Q: What is the target, and where is the site?

A: It is the sulfur carrier subunit of molybdopterin synthase from Desulfobacula. The site is a face of strands and loops, with a helix at its edge. All structures and binding effects here are computed predictions, not measurements.

Q: The binder is a nanobody, and both chains are numbered sequentially.

Target: MEITIRLTKSLARLNHDQKDTVRSLSDGCDLAKLIELLDQDMSGIKKTLINHNGDINDSINIYVNGENVRYLQGTGTTLSDGDHIGIIPAAAAG

Starting binder: EVQLQASGGGFVQPGGSLRLSCAASGYTYFLYAVGWFRQAPGKEREFVSAINLRGGPRTYYADSVKGRFTISRDNSKNTVYLQMNSLRAEDTATYYCAPLEGFSEGDIEADEDYWGQGTQVTVSS

In silico complex, binder last:
């Protein structure tokens, strides 16, 4: 399956300053697997996205087709062919 | 990378109409949704309207503009439109369009790294 990803500017620096990227995954893969795949090419991105407990960092929002994964299955959210992933900073409190 | 350009602003009398355009260029395949925002001098930027570009169209409106503004898209031209009718003095602002990554009821989140120049709308009283 093929997944499109938009990155915040700071993360794009790990991807040759390209905010937009595509990844191919096996069917049935989840967001955690996508993050591991990204970390292979973009050293340090996993630590930016995932805290020490394995949860998504509070400073980051990850959206699948416009839906925040915090309201889905978090890193266990299953992905489908043609899904769009948005990774942007969470708004500051207030 | 994708770029968005807002245009179509101007001067209009109360009760008048304007149509804004948000033209996308570059890697538009990676756009999921587009939102309109506005900012008046001395005020915080506020959400106006949003539409997705992938799949069947879904739209959101701020309560202050419901029934007066209509958002639409023409994917063959990579352009989003905001038809603004029954304009009021309080609609006076700079209008911006931006890519959205958050696109659900109560959770509209723009990628503010791509804010371009806005287009000025002035409604003279």
């Amino acid at each position: 399956m093929e997944i499109t990803i938009r990155l915040t500017k700071s993360l794009a620096r790990l991807n040759h300053d390209q905010k937009d990227t595509v990844r191919s995954l096996s069917d049935g893969c989840d967001l955690a697997k996508l993050i591991e795949l990204l970390d292979q090419d973009m050293s340090g991105i996993k630590k930016t996205l995932i805290n020490h407990n394995g949860d998504i960092n509070d400073s980051i929002n990850i959206y699948v087709n416009g839906e925040n994964v915090r309201y889905l299955q978090g890193t266990g959210t299953t992905l489908s062919d043609g899904d769009h992933i948005g990774i942007i900073p969470a708004a500051a409190a207030g | 990378e994708v770029q968005l350009q807002a245009s179509g602003g101007g001067f209009v009398q109360p009760g008048g109409s304007l149509r804004l355009s948000c033209a996308a260029s570059g890697y538009t395949y990676f756009l999921y949704a587009v939102g309109w925002f506005r900012q008046a001098p001395g005020k915080e930027r506020e959400f106006v309207s949003a539409i997705n570009l992938r799949g069947g169209p879904r739209t959101y409106y701020a309560d202050s503009v419901k029934g007066r503004f209509t958002i639409s898209r023409d994917n063959s031209k990579n352009t989003v439109y905001l038809q603004m009718n029954s304009l009021r003095a309080e609609d006076t602002a700079t209008y911006y369009c931006a890519p959205l990554e958050g696109f659900s009821e109560g959770d509209i989140e723009a990628d503010e790294d791509y804010w371009g120049q806005g287009t000025q709308v002035t409604v003279s009283s």

How do they meet?

A: The binder's CDR1 lies against the target's T4, D20 to V22, N65 and H84, and CDR2 reaches T4 and H84. CDR3 spans the target's R6, T8, K9, K19, Y63, G66, G86 and I88. Each step mutates the parent, meaning the best design up to that point.

Q: Take G102R in CDR3, where the glycine grazes the target's Y63 and G66. Is the variant predicted to bind more strongly or more weakly than the parent?

A: Far more weakly, so the parent stays. No reliable binding pose emerges. Arginine may lack room here, or the loop may need a backbone shape that glycine allows.

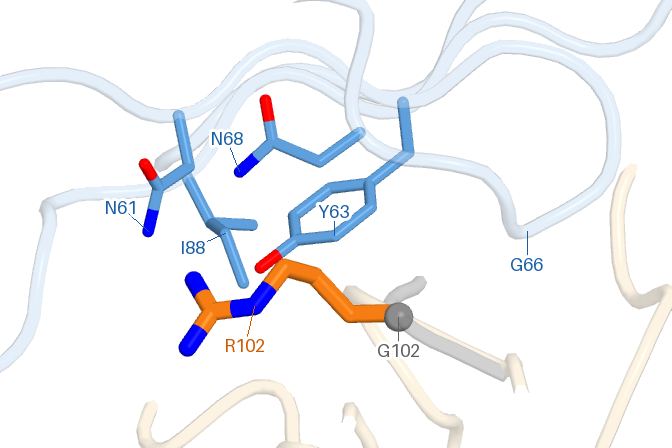
G102R laid onto the parent's pose near the target's N61, Y63, G66, N68 and I88, with the old side chain gray, the new one orange and target residues blue. Only one of the repeated predictions is pictured each time, with dashes for its possible hydrogen bonds; the description keeps to bonds found in a majority of the models.

Q: The binder's Y29 in CDR1 rests on the target's T4, and E109 in CDR3 on Y63. Do Y29Q and E109R together hurt or help predicted binding?

A: They help, and the variant becomes the parent. Q29 only brushes T4, R109 still lies against Y63, and the binder's D107 now leans on that ring too. Better packing around Y63 may contribute, but neither mutation can be credited alone.

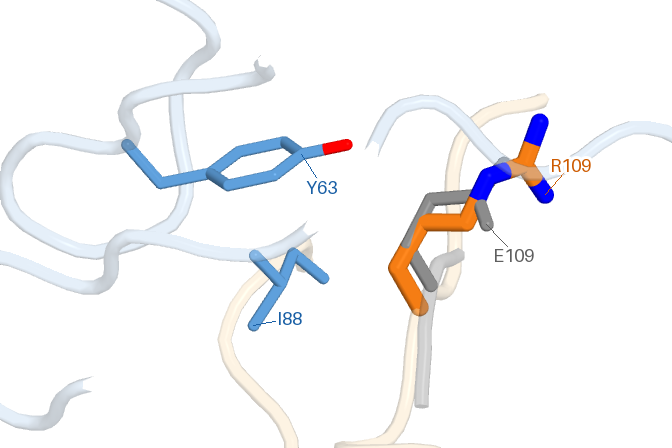
E109R beside the target's Y63 and I88.

Q: The binder's E101 in CDR3 lies against the target's R6, G86 and I88, with a salt bridge to R6 and a hydrogen bond to H84. Is E101F a poorer binder in the model?

A: No, a better one, and it is carried forward. The ring keeps R6, G86 and I88 and also reaches L7, T8 and Y63. The binder's F30 gains a backbone hydrogen bond to H84, while its D113 loses a hydrogen bond to T8. Covering this largely nonpolar patch probably outweighs the lost polar bonds.

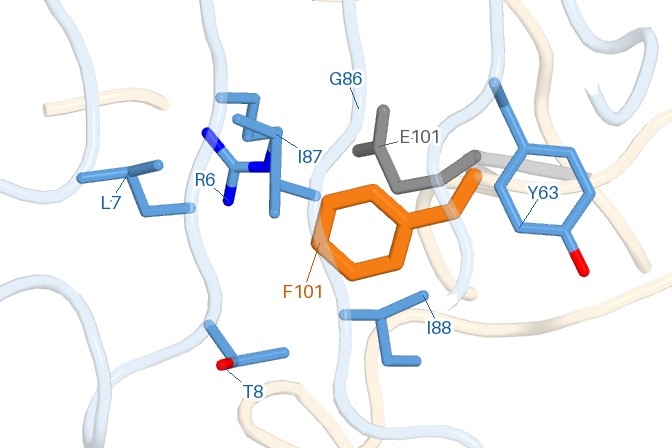
E101F among the target's R6, L7, T8, Y63, G86 and I88.

Q: The binder's P99 in CDR3 has no lasting contact with the target. Is predicted binding stronger or weaker with P99Q?

A: Neither, it is about on par, and the parent stays. Q99 touches the target's R6 and hydrogen-bonds to it. That may add little because R6 already has partners in the binder's F101 and D111.

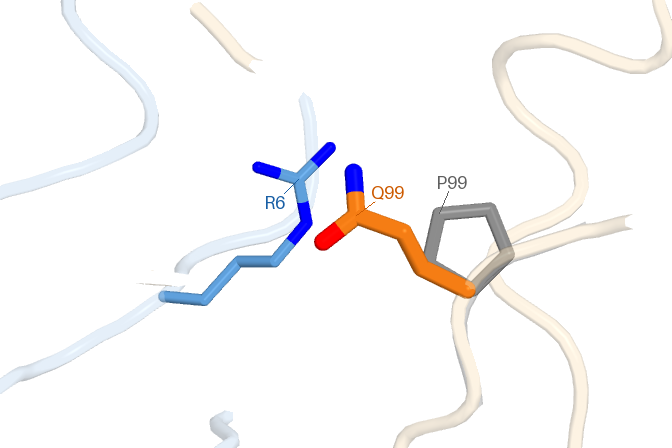
P99Q next to the target's R6.

Q: Does A110R hurt or help in the prediction? This CDR3 alanine just grazes the target's I88.

A: Neither, so alanine stays. R110 finds no steady partner on the target, which suggests a peripheral position.

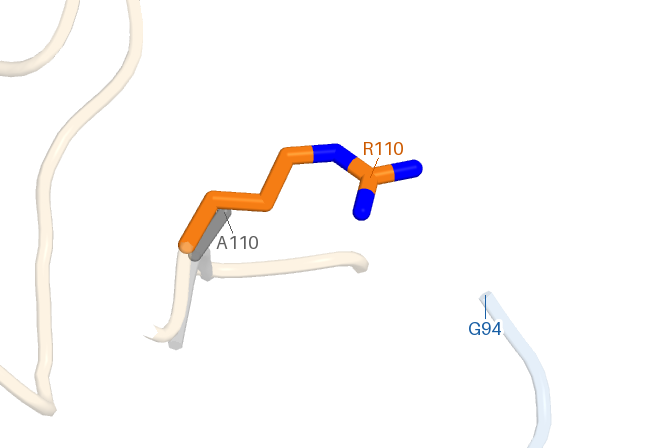
A110R with the target's G94.

Q: The binder's Y32 in CDR1 sits against the target's N65 and H84 and hydrogen-bonds to the N65 backbone. Is Y32L expected to be a poorer binder?

A: No, an equivalent one, and the parent is unchanged. Leucine touches both residues without the hydrogen bond, so nonpolar bulk seems to be enough.

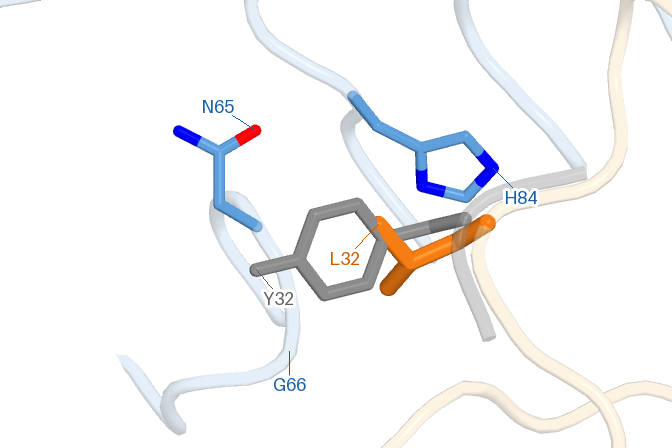
Y32L near the target's N65, G66 and H84.

Q: Now pair Y32F, at that same contact, with F101Y, where the ring covers the patch around the target's R6, Y63 and I88. Is the computed binding stronger or weaker?

A: About level, and neither mutation is kept. F32 loses the hydrogen bond but touches N65, G66 and H84. Y101 keeps most of the packing and hydrogen-bonds to the backbone of the target's L7 and T8. Both positions seem to accept either ring, though opposing effects could cancel.

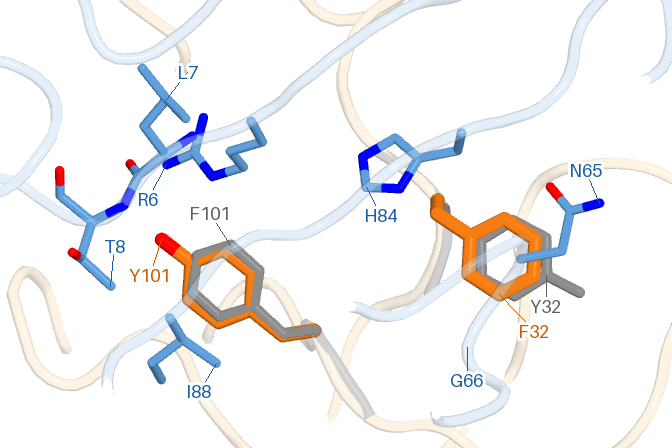
F101Y and Y32F with the target's R6, L7, T8, N65, G66, H84 and I88.

Q: The binder's R58 in CDR2 skims the target's N65, while D107 in CDR3 leans on Y63 and hydrogen-bonds to it. Do R58I and D107F hurt or help modelled binding?

A: They hurt, and both are dropped. I58 has no stable contact, and F107 leaves Y63 and merely brushes the target's Y71. Losing the hold on Y63 is a plausible cause, but this step does not separate the mutations.

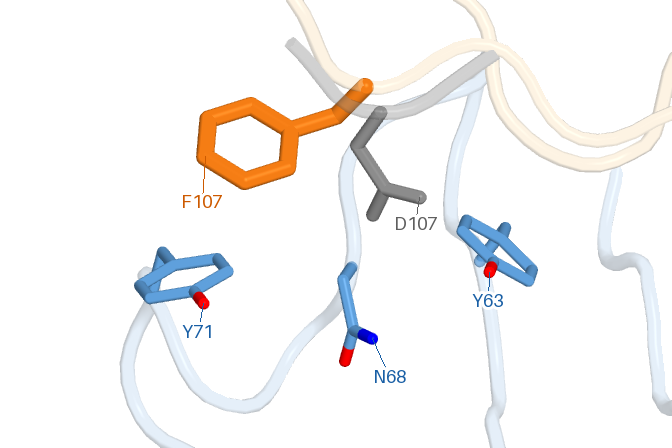
D107F near the target's Y63, N68 and Y71.

Q: The binder's F103 in CDR3 makes a backbone-to-backbone hydrogen bond with the target's G66. Does F103R give a poorer predicted binder?

A: Yes, far poorer, so phenylalanine stays. R103 keeps that bond, rests on G66 and hydrogen-bonds to the N65 backbone. The binder's S104 gains a hydrogen bond to the target's E67, while F101 loses touch with L7. These contacts do not explain so large a drop; perhaps phenylalanine helps shape the loop.

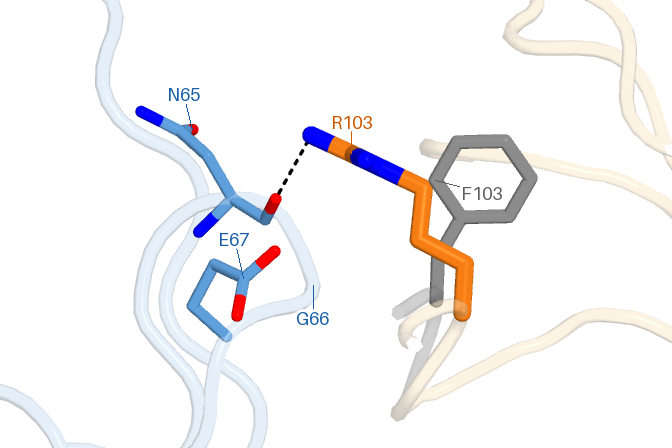
F103R beside the target's N65, G66 and E67.

Q: The binder's F101 touches the target's R6, L7, T8, Y63, G86 and I88. Is F101N predicted to be stronger or weaker?

A: Much weaker, and it is discarded. Asparagine retains only G86 and I88, although the binder's P99 now meets R6. A short polar side chain probably leaves the patch underfilled.

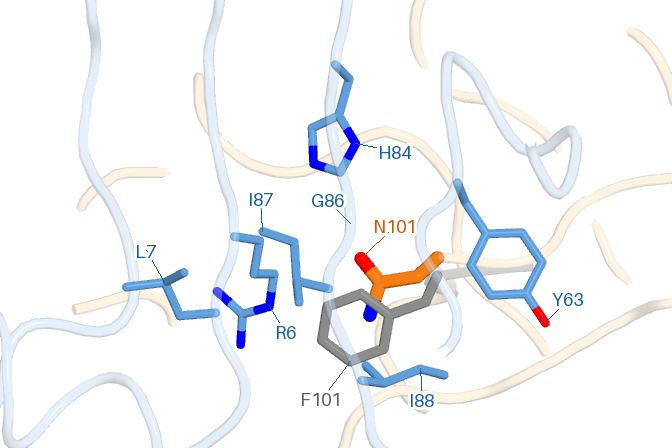
F101N amid the target's R6, L7, Y63, G86 and I88.

Q: And F101H, on that same patch: does it hurt or help predicted binding?

A: It hurts greatly, and F101 remains. Histidine reaches R6, Y63 and I88 but misses L7, T8 and G86. Its ring is smaller and more polar than that of phenylalanine or tyrosine, so aromaticity alone seems insufficient.

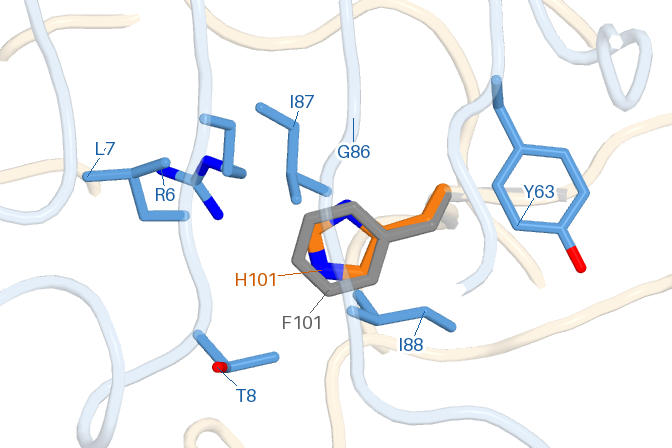
F101H amid the target's R6, L7, T8, Y63, G86 and I88.

Q: The binder's R54 in CDR2 rests on the target's H84 and hydrogen-bonds to T4 and the G82 backbone. Is R54Y a poorer binder by prediction?

A: No, a comparable one, and the parent stands. Tyrosine keeps only the H84 contact, and the backbone hydrogen bond to H84 passes from the binder's F30 to Q29. Arginine's hydrogen bonds may be worth little, since water can supply similar ones.

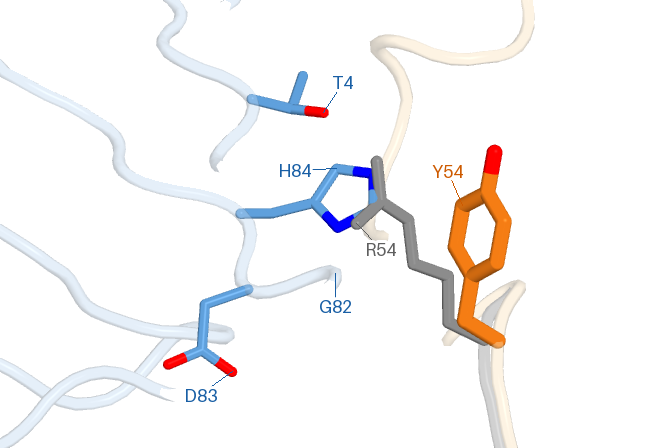
R54Y by the target's T4, G82, D83 and H84.

Q: Combine R54S, replacing that same arginine, with Y114F in CDR3, where the tyrosine grazes the target's R6 and K19. Is expected binding stronger or weaker?

A: Much the same, so neither is adopted. S54 scarcely reaches H84, F114 only brushes R6, and Q29 again takes over the bond to H84. This suggests that position 54 needs little bulk and that the Y114 hydroxyl adds little.

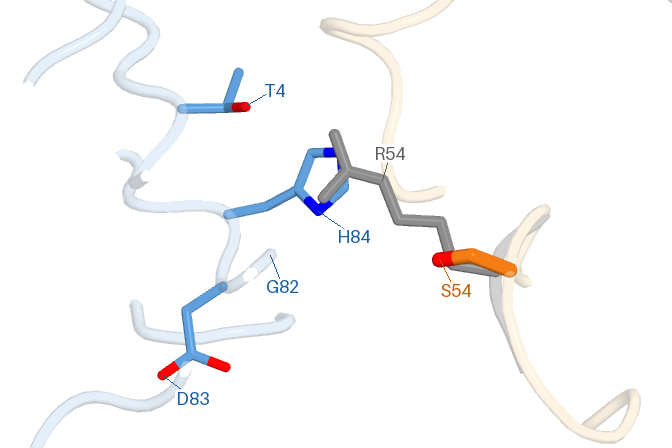
R54S by the target's T4, G82, D83 and H84.

Q: The binder's P99 has no regular partner. Its D113 in CDR3 lies against the target's K9, hydrogen-bonds to that residue's backbone and forms a salt bridge with K19. Do P99L and D113L hurt or help in the model?

A: They hurt badly, and the parent is retained. L99 touches R6, and L113 touches K9 and K19 without either polar bond. The binder's R54 also loses its hydrogen bond to T4. Removing an acid from between lysines is the likelier cause, since position 99 tolerates glutamine, but P99L may share the blame.

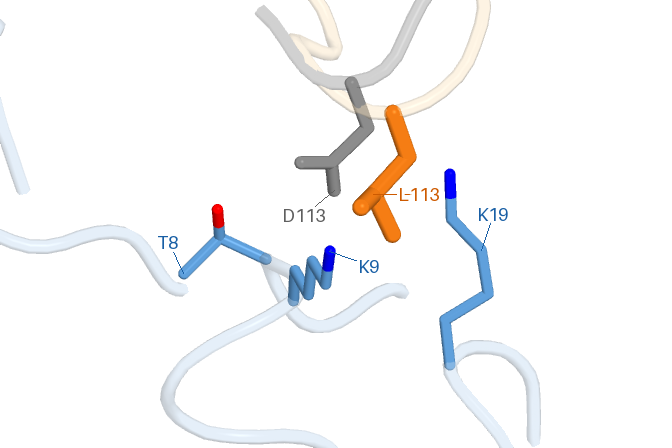
D113L near the target's T8, K9 and K19.

Q: The binder's R58 lightly touches the target's N65, and S104 in CDR3 skims G66 and E67. Do R58Y and S104F make a poorer predicted binder?

A: Yes, poorer, and they are set aside. Y58 has no persistent contact, and F104 still only skims G66 and E67. The contacts offer little explanation. Both pairs that replace R58 fare worse, but neither isolates it.

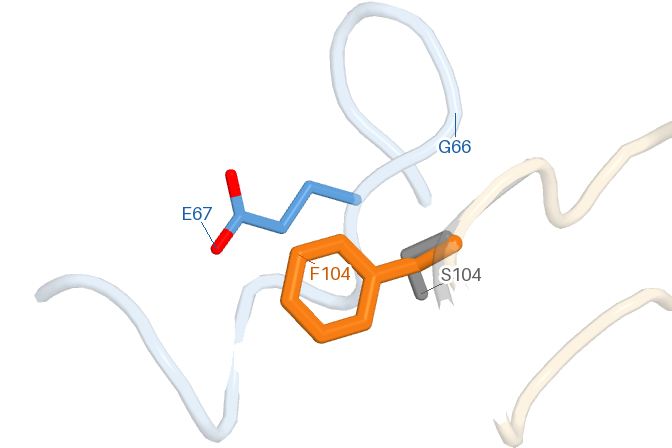
S104F beside the target's G66 and E67.

Q: The binder's Y114 makes glancing contact with the target's R6 and K19. Is Y114D predicted to bind more strongly or more weakly?

A: More strongly, and it becomes the parent. D114 forms salt bridges with both R6 and K19, joining the binder's D111 and D113 along this basic edge. A negative charge probably suits it better than a loosely placed ring.

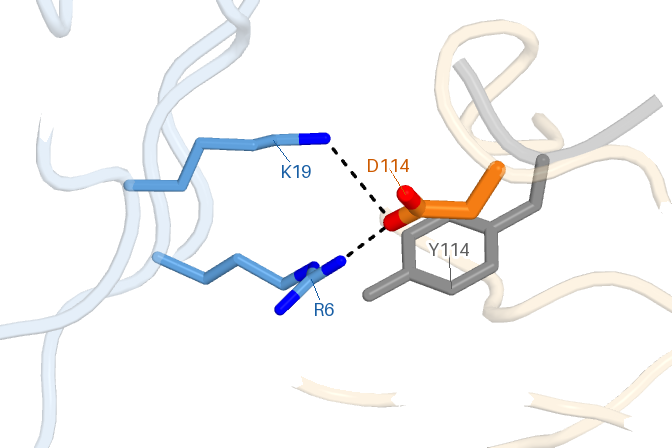
Y114D with the target's R6 and K19.

Q: Which design is best overall?

A: The one carrying Y29Q, E101F, E109R and Y114D. It is predicted to bind far better than the start, with a confidently modelled interface.

Final binder: EVQLQASGGGFVQPGGSLRLSCAASGYTQFLYAVGWFRQAPGKEREFVSAINLRGGPRTYYADSVKGRFTISRDNSKNTVYLQMNSLRAEDTATYYCAPLFGFSEGDIRADEDDWGQGTQVTVSS

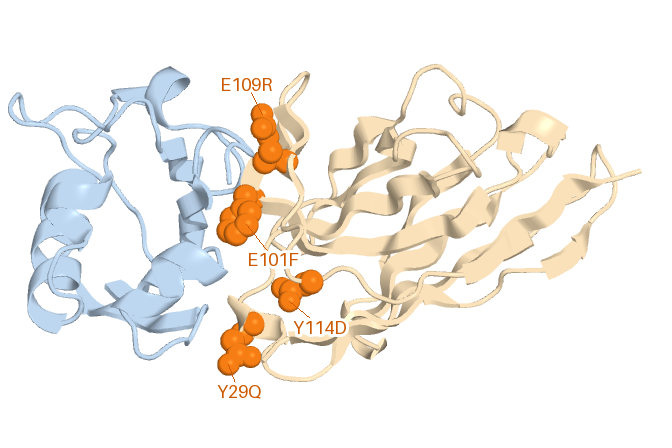
The final complex, with the target pale blue, the binder pale orange and side chains that differ from the start as orange spheres.

Q: What does this target want from a binder?

A: The predictions favor a large, mostly nonpolar ring at binder position 101, over the target's R6, L7, Y63, G86 and I88. Phenylalanine fits, and tyrosine appears tolerated. They also favor acids facing the target's R6, K9 and K19: aspartate at 114 has direct support, D113 is supported only by a paired change, and D111 makes salt bridges but is never varied.

The binder's G102 and F103 are best kept beside the target's G66, and probably D107 against Y63, while R109 has support only together with Q29. The binder's F30, also never varied, covers the target's T4 and D20 to V22. Position 32 accepts leucine or an aromatic ring, and 54, 99 and 110 show some latitude.

The predictions argue against smaller polar residues at 101, arginine at 102 or 103 and, less certainly, hydrophobic replacements for R58, D107 or D113.